# Redesigning an antibody against a DUF3127 protein

The target was a DUF3127 domain-containing protein from Bacteroidota, and the binder was an antibody Fv with a heavy chain (HC) and a light chain (LC). The structures and binding effects described here, however plausible, were computed rather than measured.

Target sequence: MEIEGSVKLIFETQTFNSGFQKREFVITTKEQYPQDIKFELVKDRIDLVDAYNPGDDLKVHFNIRGNEYNGKYFVNLQAWRIEAIAPQAAEPVDFGSAGLPEEPPMADDGAEDDLPF

Starting antibody: VH: DVQLQESGPSLVKPSQTLSLTCSVTGDSVTSGDWSWIRKFPGNRLEYMGYVDIEGSLNYNPSLKSRISITRDTSKNQYYLDLNSVTTEDTATYYCANLQLFYWGQGTLVTVSA VL: DIVLTQSPATLSVTPGNSVSLSCRASQSVLAALHWYQQKSHESPRLLIKFAKKLASGIPSRFSGSGSGTDFTLSINSVETEDFGMYFCQQGIRAPYTFGGGTKLEIK

Computed backbone of the complex, before any changes:
């Protein structure tokens, strides 16, 4: 499966006691109603997102991973390839640049990392 | 440890098909992009193509009419076929994973009458 | 195709001195530029990944810098084992491409 968007946030790599590594990142889709979608990179794939920064356009190739734990069902999107989308030449801004907004603090990311695998 | 090992003939005649095997241990040929790279005499490196996790192919356009990459998941191997070779295809051939930075040892293939 | 141009083609240096090798991309590769060393009859050895990240087991005298189109590999206090070929490689978009290489040789 694949989806396109812009990088919103890249999290730090988490290393577990077993040596297993996981890294998460979020994209914002470019649909009429944009969605913030979280992906995970595991093991030897954690470096794939290092080519990118927030604001970069990319395509994510992923698998849907589902799990059950204690009667609860969880879904993770596991990325296995990331491709750059060549930025289009910026369209001329018809009206002066917007002001320089400060980025708001990010909300707590929750504790989904305690899911069984 | 992931290890990649090329195997195949070291001499191929012009107009024949060059066929190479990459044996992968320590990772699955279905777990990423598995590539073929060649190095010509004179130290020029050329990306030839890859097979990805879904079995989809990416070929260098310079080789598209002549190249075929396939895989056998039961043997954990992937293959290069290069058709209609000439002496200009003489090179050291590497299997590699350019996302994870794994390289085989390389195998020299000479194309000569 | 993204063309990577390495300069100089040959760099002669006395051991103990420092050098910088250049790689320029014909279009932005973001940070997806990797540096390899290759000695005769060996496979490429990864030195720097993603422009700046030192690969495992590589001495700290190697470092990388740059983003977008202009990249530099630096070697502080060159040692005799550092002589050989150096290649940059872009990993942002297939077909992946390599620079023409810089030969580092003893002066």
């Amino acid at each position: 499966m694949e989806i396109e968007g812009s990088v919103k946030l890249i999290f730090e790599t988490q290393t577990f006691n077993s040596g297993f590594q996981k890294r998460e990142f979020v994209i914002t889709t470019k649909e009429q109603y944009p969605q913030d979608i979280k992906f995970e990179l595991v093991k030897d794939r954690i470096d794939l997102v290092d080519a990118y920064n927030p604001g970069d356009d990319l395509k994510v190739h992923f698998n849907i991973r589902g799990n059950e734990y204690n009667g609860k069902y969880f879904v993770n999107l596991q990325a296995w390839r990331i491709e750059a989308i060549a930025p289009q030449a910026a369209e001329p801004v018809d009206f002066g640049s917007a002001g320089l907004p400060e980025e708001p603090p990010m909300a707590d990311d929750g504790a989904e990392d305690d899911l069984p695998f | 440890d992931v290890q990649l090992q090329e195997s195949g003939p070291s001499l191929v005649k012009p107009s024949q098909t060059l066929s190479l095997t990459c044996s992968v241990t320590g990772d699955s040929v279905t777990s990423g992009d598995w590539s073929w790279i060649r190095k010509f005499p004179g130290n020029r490196l050329e990306y030839m193509g890859y097979v990805d996790i879904e079995g989809s192919l990416n070929y260098n356009p310079s080789l598209k009419s002549r190249i075929s990459i396939t895989r056998d998941t039961s043997k954990n191997q992937y293959y290069l076929d290069l058709n209609s070779v000439t002496t200009e295809d003489t090179a050291t051939y590497y299997c590699a994973n350019l996302q994870l930075f794994y390289w085989g040892q390389g195998t020299l293939v000479t194309v000569s009458a | 195709d993204i063309v990577l141009t390495q300069s100089p083609a040959t760099l002669s240096v006395t051991p103990g001195n420092s050098v910088s090798l250049s790689c320029r991309a014909s279009q932005s590769v973001l940070a997806a530029l990797h540096w390899y060393q290759q000695k005769s009859h060996e496979s490429p050895r990864l030195l720097i990944k993603f422009a700046k990240k030192l690969a495992s087991g590589i001495p700290s005298r190697f470092s990388g810098s740059g983003s977008g189109t202009d990249f530099t590999l630096s070697i502080n206090s060159v040692e005799t084992e550092d002589f050989g070929m150096y290649f940059c490689q872009q990993g942002i978009r297939a077909p992946y491409t390599f620079g023409g290489g810089t030969k580092l040789e003893i002066k």

Numbering runs sequentially along each chain, and residues without an HC or LC label belong to the target.

The site had two neighboring parts. A helical stretch and its flanking loops, from Asp44 to Tyr52, mixed charged and nonpolar side chains. Beside it ran a strand carrying Trp80, Arg81 and Ala84. Each round was compared with the baseline, the best design up to that point.

## Round 1: HC S31N, LC L30F and LC F50Y

HC Ser31 hydrogen-bonded to Arg45, LC Leu30 packed against Tyr52, and LC Phe50 lay over Asp47, Asp50 and Ala51. There was reason to expect that the three changes made binding stronger, and the variant became the baseline.

LC Phe30 reached Asp56 and Ala84 as well as Tyr52, and LC Ala31 gained a backbone hydrogen bond with Ala51. LC Tyr50 kept the same neighbors, while HC Asn31 only grazed Asp44. The broader ring at LC 30 may have helped, though no change was tested alone.

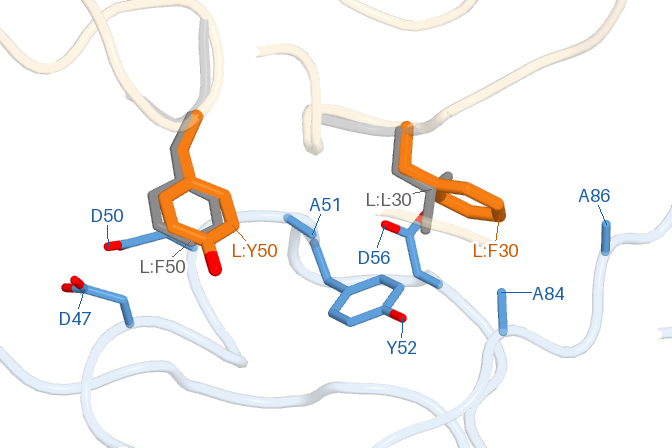
LC F50Y and L30F near Asp47, Asp50, Ala51, Tyr52, Asp56 and Ala84, with old side chains gray, new ones orange and target residues blue. In every panel, a dashed line is a polar contact in that particular model; the discussion ignores those that don't recur across predictions.

## Round 2: LC A31G

LC Ala31 touched Ala51 and shared a backbone hydrogen bond with it. The model said that glycine left the interface intact, and the baseline stayed.

The packing disappeared but the hydrogen bond survived, suggesting that the methyl group added little.

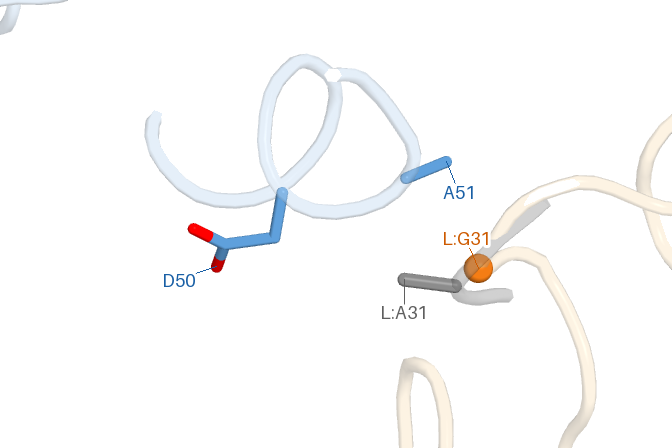
LC A31G beside Asp50 and Ala51.

## Round 3: LC Y50D

LC Tyr50 rested on Asp47, Asp50 and Ala51. In the Y50D variant, predicted recognition of the target was far poorer than in the baseline.

No reliable pose emerged. Aspartate removed a broad packing surface and put negative charge beside two target carboxylates, probably a double penalty.

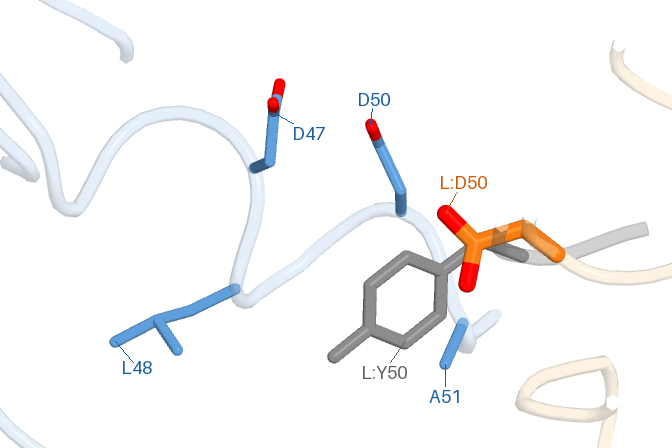
LC Y50D with Asp47, Leu48, Asp50 and Ala51.

## Round 4: HC D52R, LC F30P and LC K53D

HC Asp52 formed a salt bridge with Arg81, and LC Phe30 covered Tyr52, Asp56 and Ala84. LC Lys53 paired with Asp47 and Asp50, although it also sat near Arg23. Introducing all three changes brought a steep decline in predicted binding.

The model could not place the antibody confidently. Both charge reversals risked turning attraction into repulsion, and proline removed an aromatic contact, so any of them could have contributed.

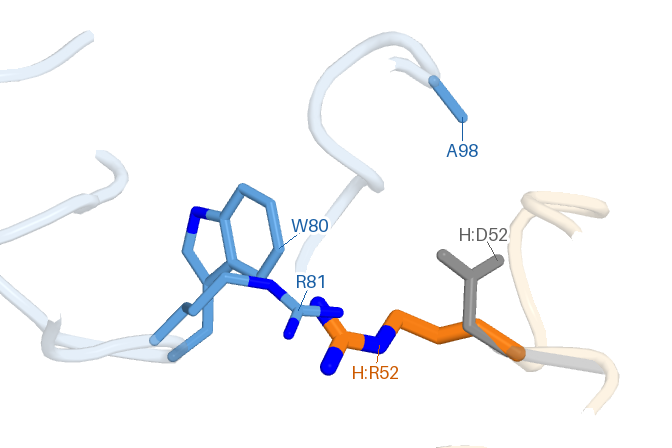
HC D52R, overlaid on the earlier pose, near Trp80 and Arg81.

## Round 5: HC N31T, HC D33G and HC Q99M

The old contacts were all faint: HC Asn31 with Asp44, HC Asp33 with Arg81, and HC Gln99 with Arg45 and Leu48. Versus the baseline, this variant was probably the weaker binder.

HC Met99 packed more firmly and HC Thr31 still brushed Asp44, but HC Gly33 made no lasting contact. The pose shifted, and HC Asp52 lost its salt bridge. Removing an acid near Arg81 may have outweighed the added packing.

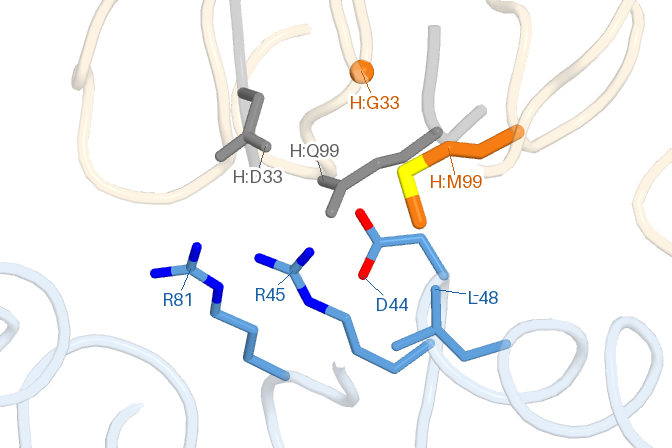
HC Q99M and D33G with Asp44, Arg45, Leu48 and Arg81.

## Round 6: HC D52E

HC Asp52 paired with Arg81. Relative to the baseline, lengthening it to glutamate gave a predicted equivalent binder, and the change was not kept.

In a shifted pose, HC Glu52 merely skimmed Glu102 in the target's tail, while LC Tyr50 gained a hydrogen bond to the Asp47 backbone. The original salt bridge seemed dispensable.

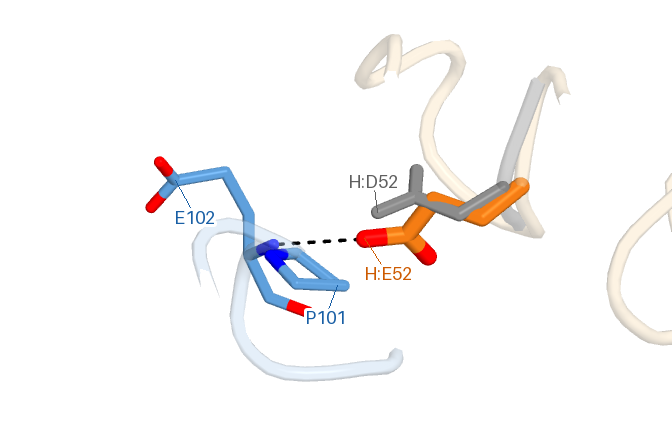
HC D52E near Pro101 and Glu102.

## Round 7: HC D33E and LC K53T

HC Asp33 lightly touched Arg81, and LC Lys53 bridged Asp47 and Asp50. There was reason to expect that this pair of changes made binding weaker.

The pose moved and HC Glu33 formed a salt bridge with Arg81, but LC Thr53 lost steady contact with the target. The new ion pair perhaps could not repay the loss of the lysine's.

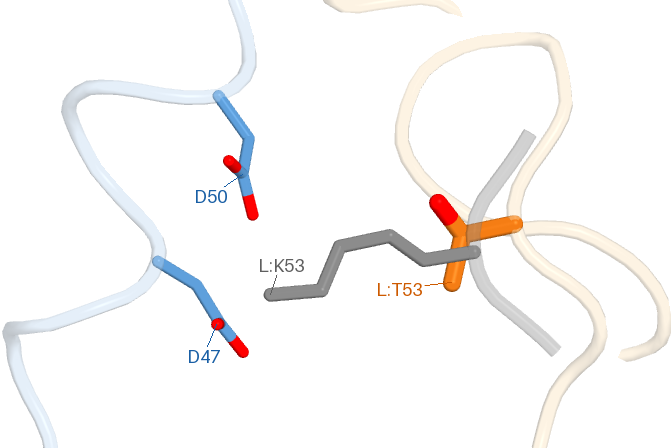
LC K53T opposite Asp47 and Asp50.

## Round 8: HC S56Y, LC F30H and LC R93A

Neither HC Ser56 nor LC Arg93 touched the target consistently, whereas LC Phe30 spanned Tyr52, Asp56 and Ala84. The model said that these changes weakened the interface.

The pose shifted, with HC Tyr56 meeting tail residues Glu102 to Pro104 and LC Ala93 making no steady contact. LC His30 hydrogen-bonded to Asp56 but lost Ala84. A smaller, more polar ring may have suited this patch less well.

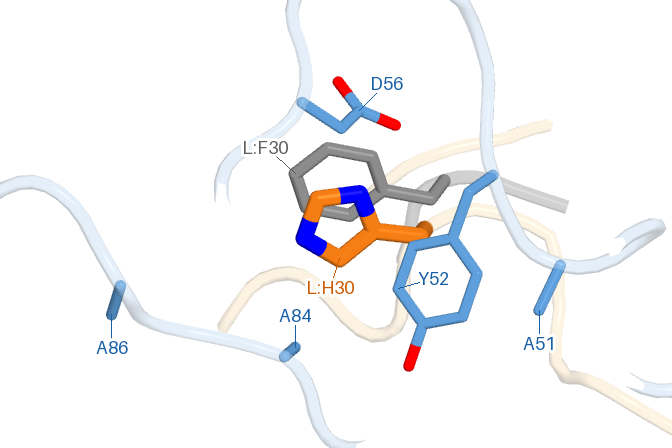
LC F30H among Ala51, Tyr52, Asp56 and Ala84.

## Round 9: HC Y50W

HC Tyr50 made only glancing contact with Arg81. In the Y50W variant, predicted recognition was about equal to that of the baseline, which was retained.

The tryptophan packed against Arg81, as aromatic rings often do with arginine, but the added contact brought no clear benefit.

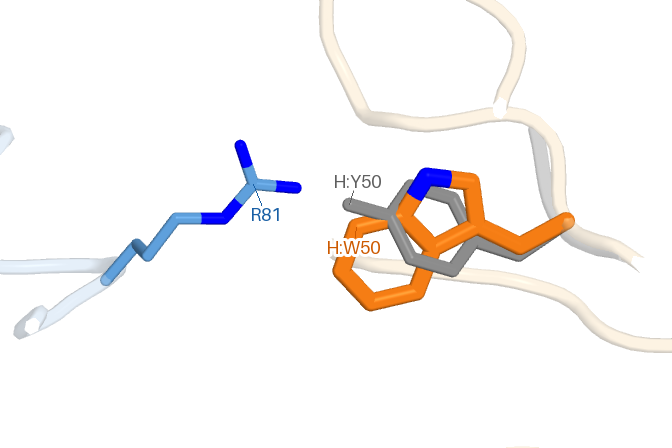
HC Y50W beside Arg81.

## Round 10: HC I53M, LC F30K and LC A31I

HC Ile53 had no regular partner, LC Phe30 sat against Tyr52, Asp56 and Ala84, and LC Ala31 was tucked against Ala51. Introducing these changes produced a large decline in predicted binding.

There was no dependable pose to inspect. Lysine sacrificed the ring, and branched isoleucine may have crowded a spot where the two backbones met.

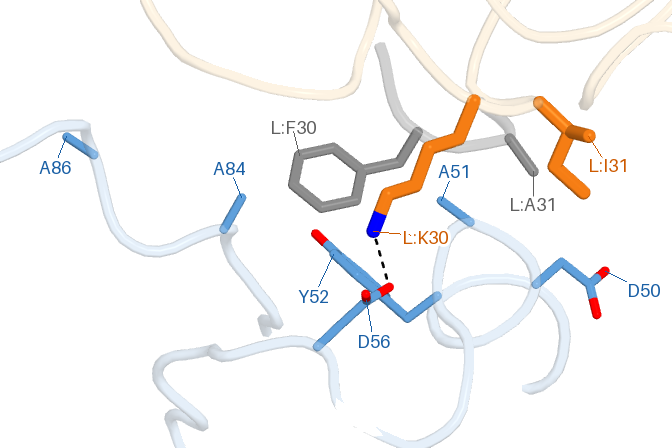
LC F30K and A31I near Asp50, Ala51, Tyr52, Asp56 and Ala84.

## Round 11: LC Y50P and LC K53R

LC Tyr50 covered Asp47, Asp50 and Ala51, and LC Lys53 paired with both aspartates. Versus the baseline, the variant was probably the weaker binder.

LC Arg53 preserved both salt bridges, but LC Pro50 no longer reached Asp47, and LC Ile92 lost Tyr52. Despite some new HC contacts, losing the ring seemed to be costly.

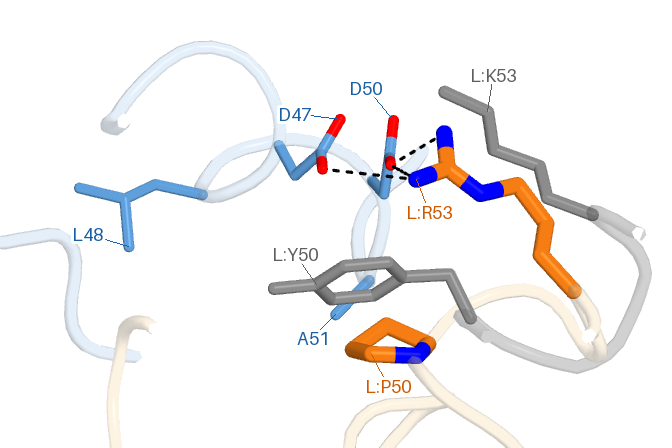
LC Y50P and K53R facing Asp47, Leu48, Asp50 and Ala51.

## Round 12: HC I53M and HC E54D

Neither HC Ile53 nor HC Glu54 held a steady contact. Relative to the baseline, the changes made a predicted equivalent binder and were dropped.

In an altered pose, HC Met53 touched Ala107, HC Asp54 touched Pro105, and HC Asp52 lost its salt bridge. Contacts with the acidic, proline-rich tail may have been worth little because such segments tend to be flexible.

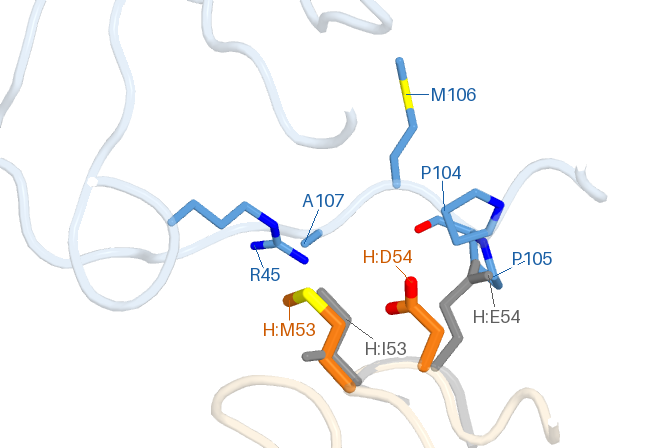
HC E54D and I53M near Pro104, Pro105, Met106 and Ala107.

## Round 13: HC G32N and LC Y50F

HC Gly32 just brushed Arg45, and LC Tyr50 lay across Asp47, Asp50 and Ala51. There was reason to expect that these changes made binding stronger, and both entered the baseline.

HC Asn32 hydrogen-bonded to Arg45, while the restored LC Phe50 kept the same partners. HC Leu100 gained packing against Arg45, and new hydrogen bonds linked HC Glu54 to the Met1 backbone and LC Tyr96 to Arg81, although the HC Asp52 salt bridge went. The asparagine, whose amide can accept a hydrogen bond from arginine, was a plausible contributor but was not tested alone.

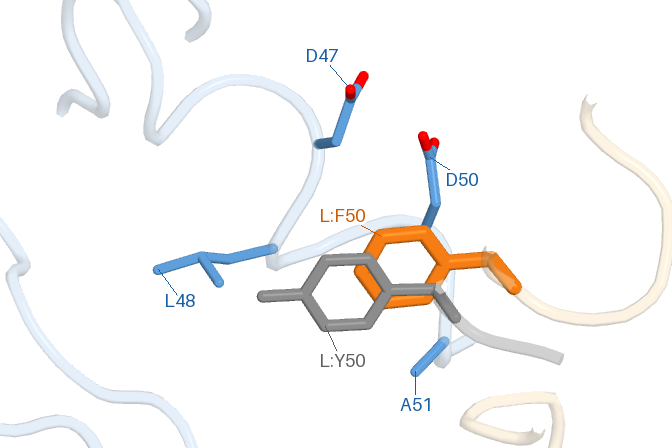
LC Y50F over Asp47, Leu48, Asp50 and Ala51.

## Round 14: HC D52K and LC F50V

HC Asp52 now leaned on Trp80, and LC Phe50 covered Asp47, Asp50 and Ala51. The model said that the two changes weakened the interface.

HC Lys52 kept Trp80 and found a salt bridge with Glu2, but LC Val50 fell short of Asp47. The pose shifted, adding hydrogen bonds to Glu83 and Ala84 while costing HC Glu54 and HC Gln99 contacts. The result again suggested a preference for a ring at LC 50.

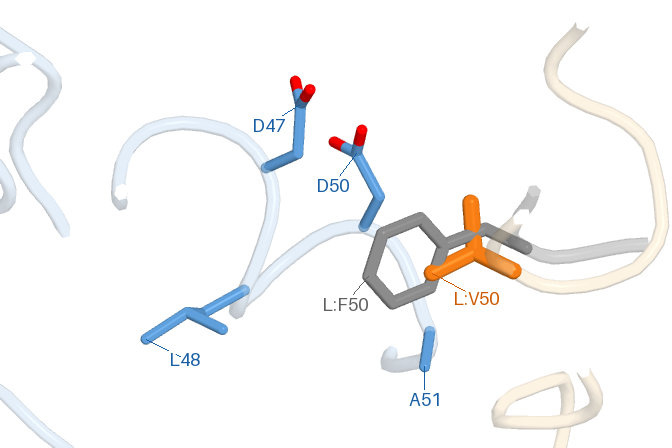
LC F50V with Asp47, Leu48, Asp50 and Ala51.

## Round 15: LC I92S

LC Ile92 packed against Tyr52 and Ala84. Predicted recognition of the target by the I92S variant was greatly improved, making it the new baseline.

LC Ser92 gave up that packing and formed a backbone-to-backbone hydrogen bond with Ala84. LC Arg93 reached Ala86, and LC Tyr96 hydrogen-bonded to Glu83. The smaller side chain likely let the loop settle closer to the strand.

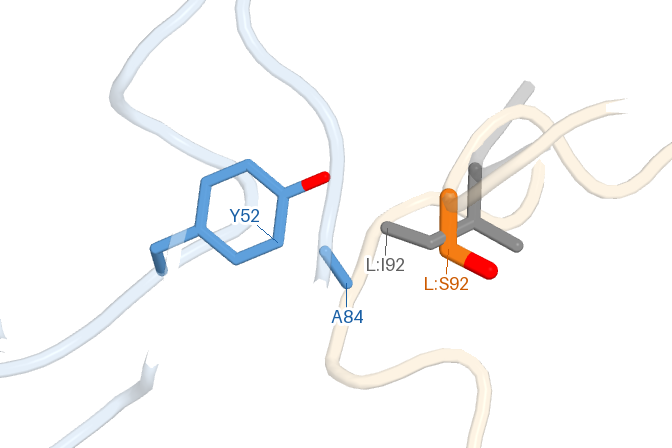
LC I92S beside Tyr52 and Ala84.

## Round 16: HC N32W and LC K53H

HC Asn32 hydrogen-bonded to Arg45, and LC Lys53 paired with Asp47 and Asp50. Introducing both changes caused a sharp decline in predicted binding.

The pose became uncertain. Tryptophan may have been too bulky, and histidine, shorter and mostly neutral, was unlikely to replace lysine's salt bridges.

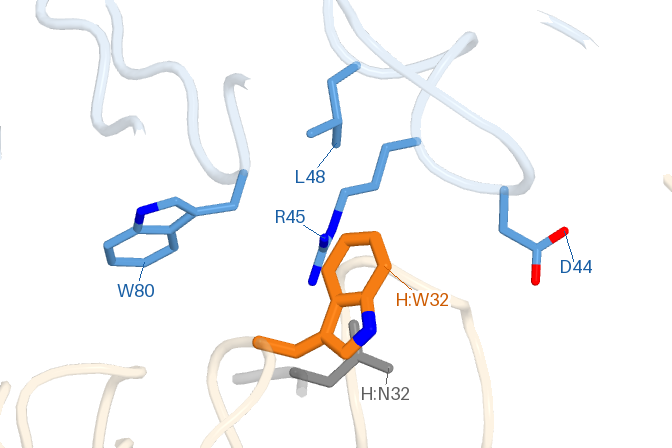
HC N32W near Asp44, Arg45, Leu48 and Trp80.

## The final design

The round 15 variant was the best overall, with a confidently modelled interface and far better predicted binding than the start. It carried HC S31N, HC G32N, LC L30F and LC I92S, with LC 50 back at phenylalanine.

Final antibody: VH: DVQLQESGPSLVKPSQTLSLTCSVTGDSVTNNDWSWIRKFPGNRLEYMGYVDIEGSLNYNPSLKSRISITRDTSKNQYYLDLNSVTTEDTATYYCANLQLFYWGQGTLVTVSA VL: DIVLTQSPATLSVTPGNSVSLSCRASQSVFAALHWYQQKSHESPRLLIKFAKKLASGIPSRFSGSGSGTDFTLSINSVETEDFGMYFCQQGSRAPYTFGGGTKLEIK

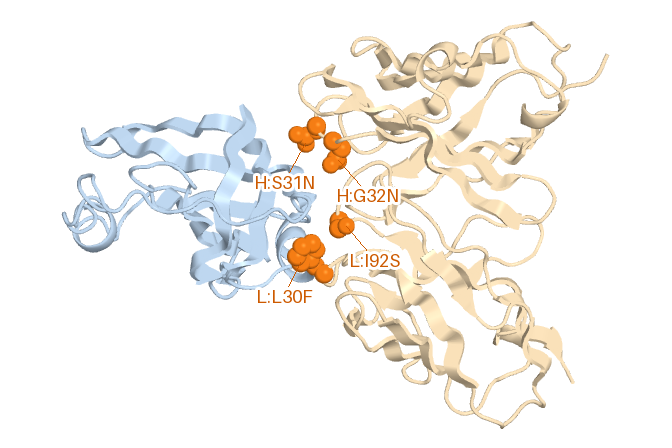
The final complex, with the target pale blue, the binder pale orange and side chains that differ from the start shown as orange spheres.

## What this target wanted

Along the helix, the predictions favored an aromatic ring at LC 50, positive charges at LC 49 and LC 53 facing the aspartates, and asparagine at HC 32 to meet Arg45. Phenylalanine at LC 30 covered Tyr52, with alanine or glycine at LC 31 against Ala51.

Along the strand, they most clearly favored a small serine at LC 92, accompanied by backbone pairing with Ala84. HC Asp33 and LC Tyr96 supplied polar partners for Arg81, and HC 52 to 54 packed around Trp80.

The predictions argued most directly against an acid at LC 50. With less certainty, because the changes came in groups, they disfavored losing either LC ring, removing the positive charge at LC 53, or adding bulk at LC 31 or HC 32. Reaching for the target's tail brought no predicted gain.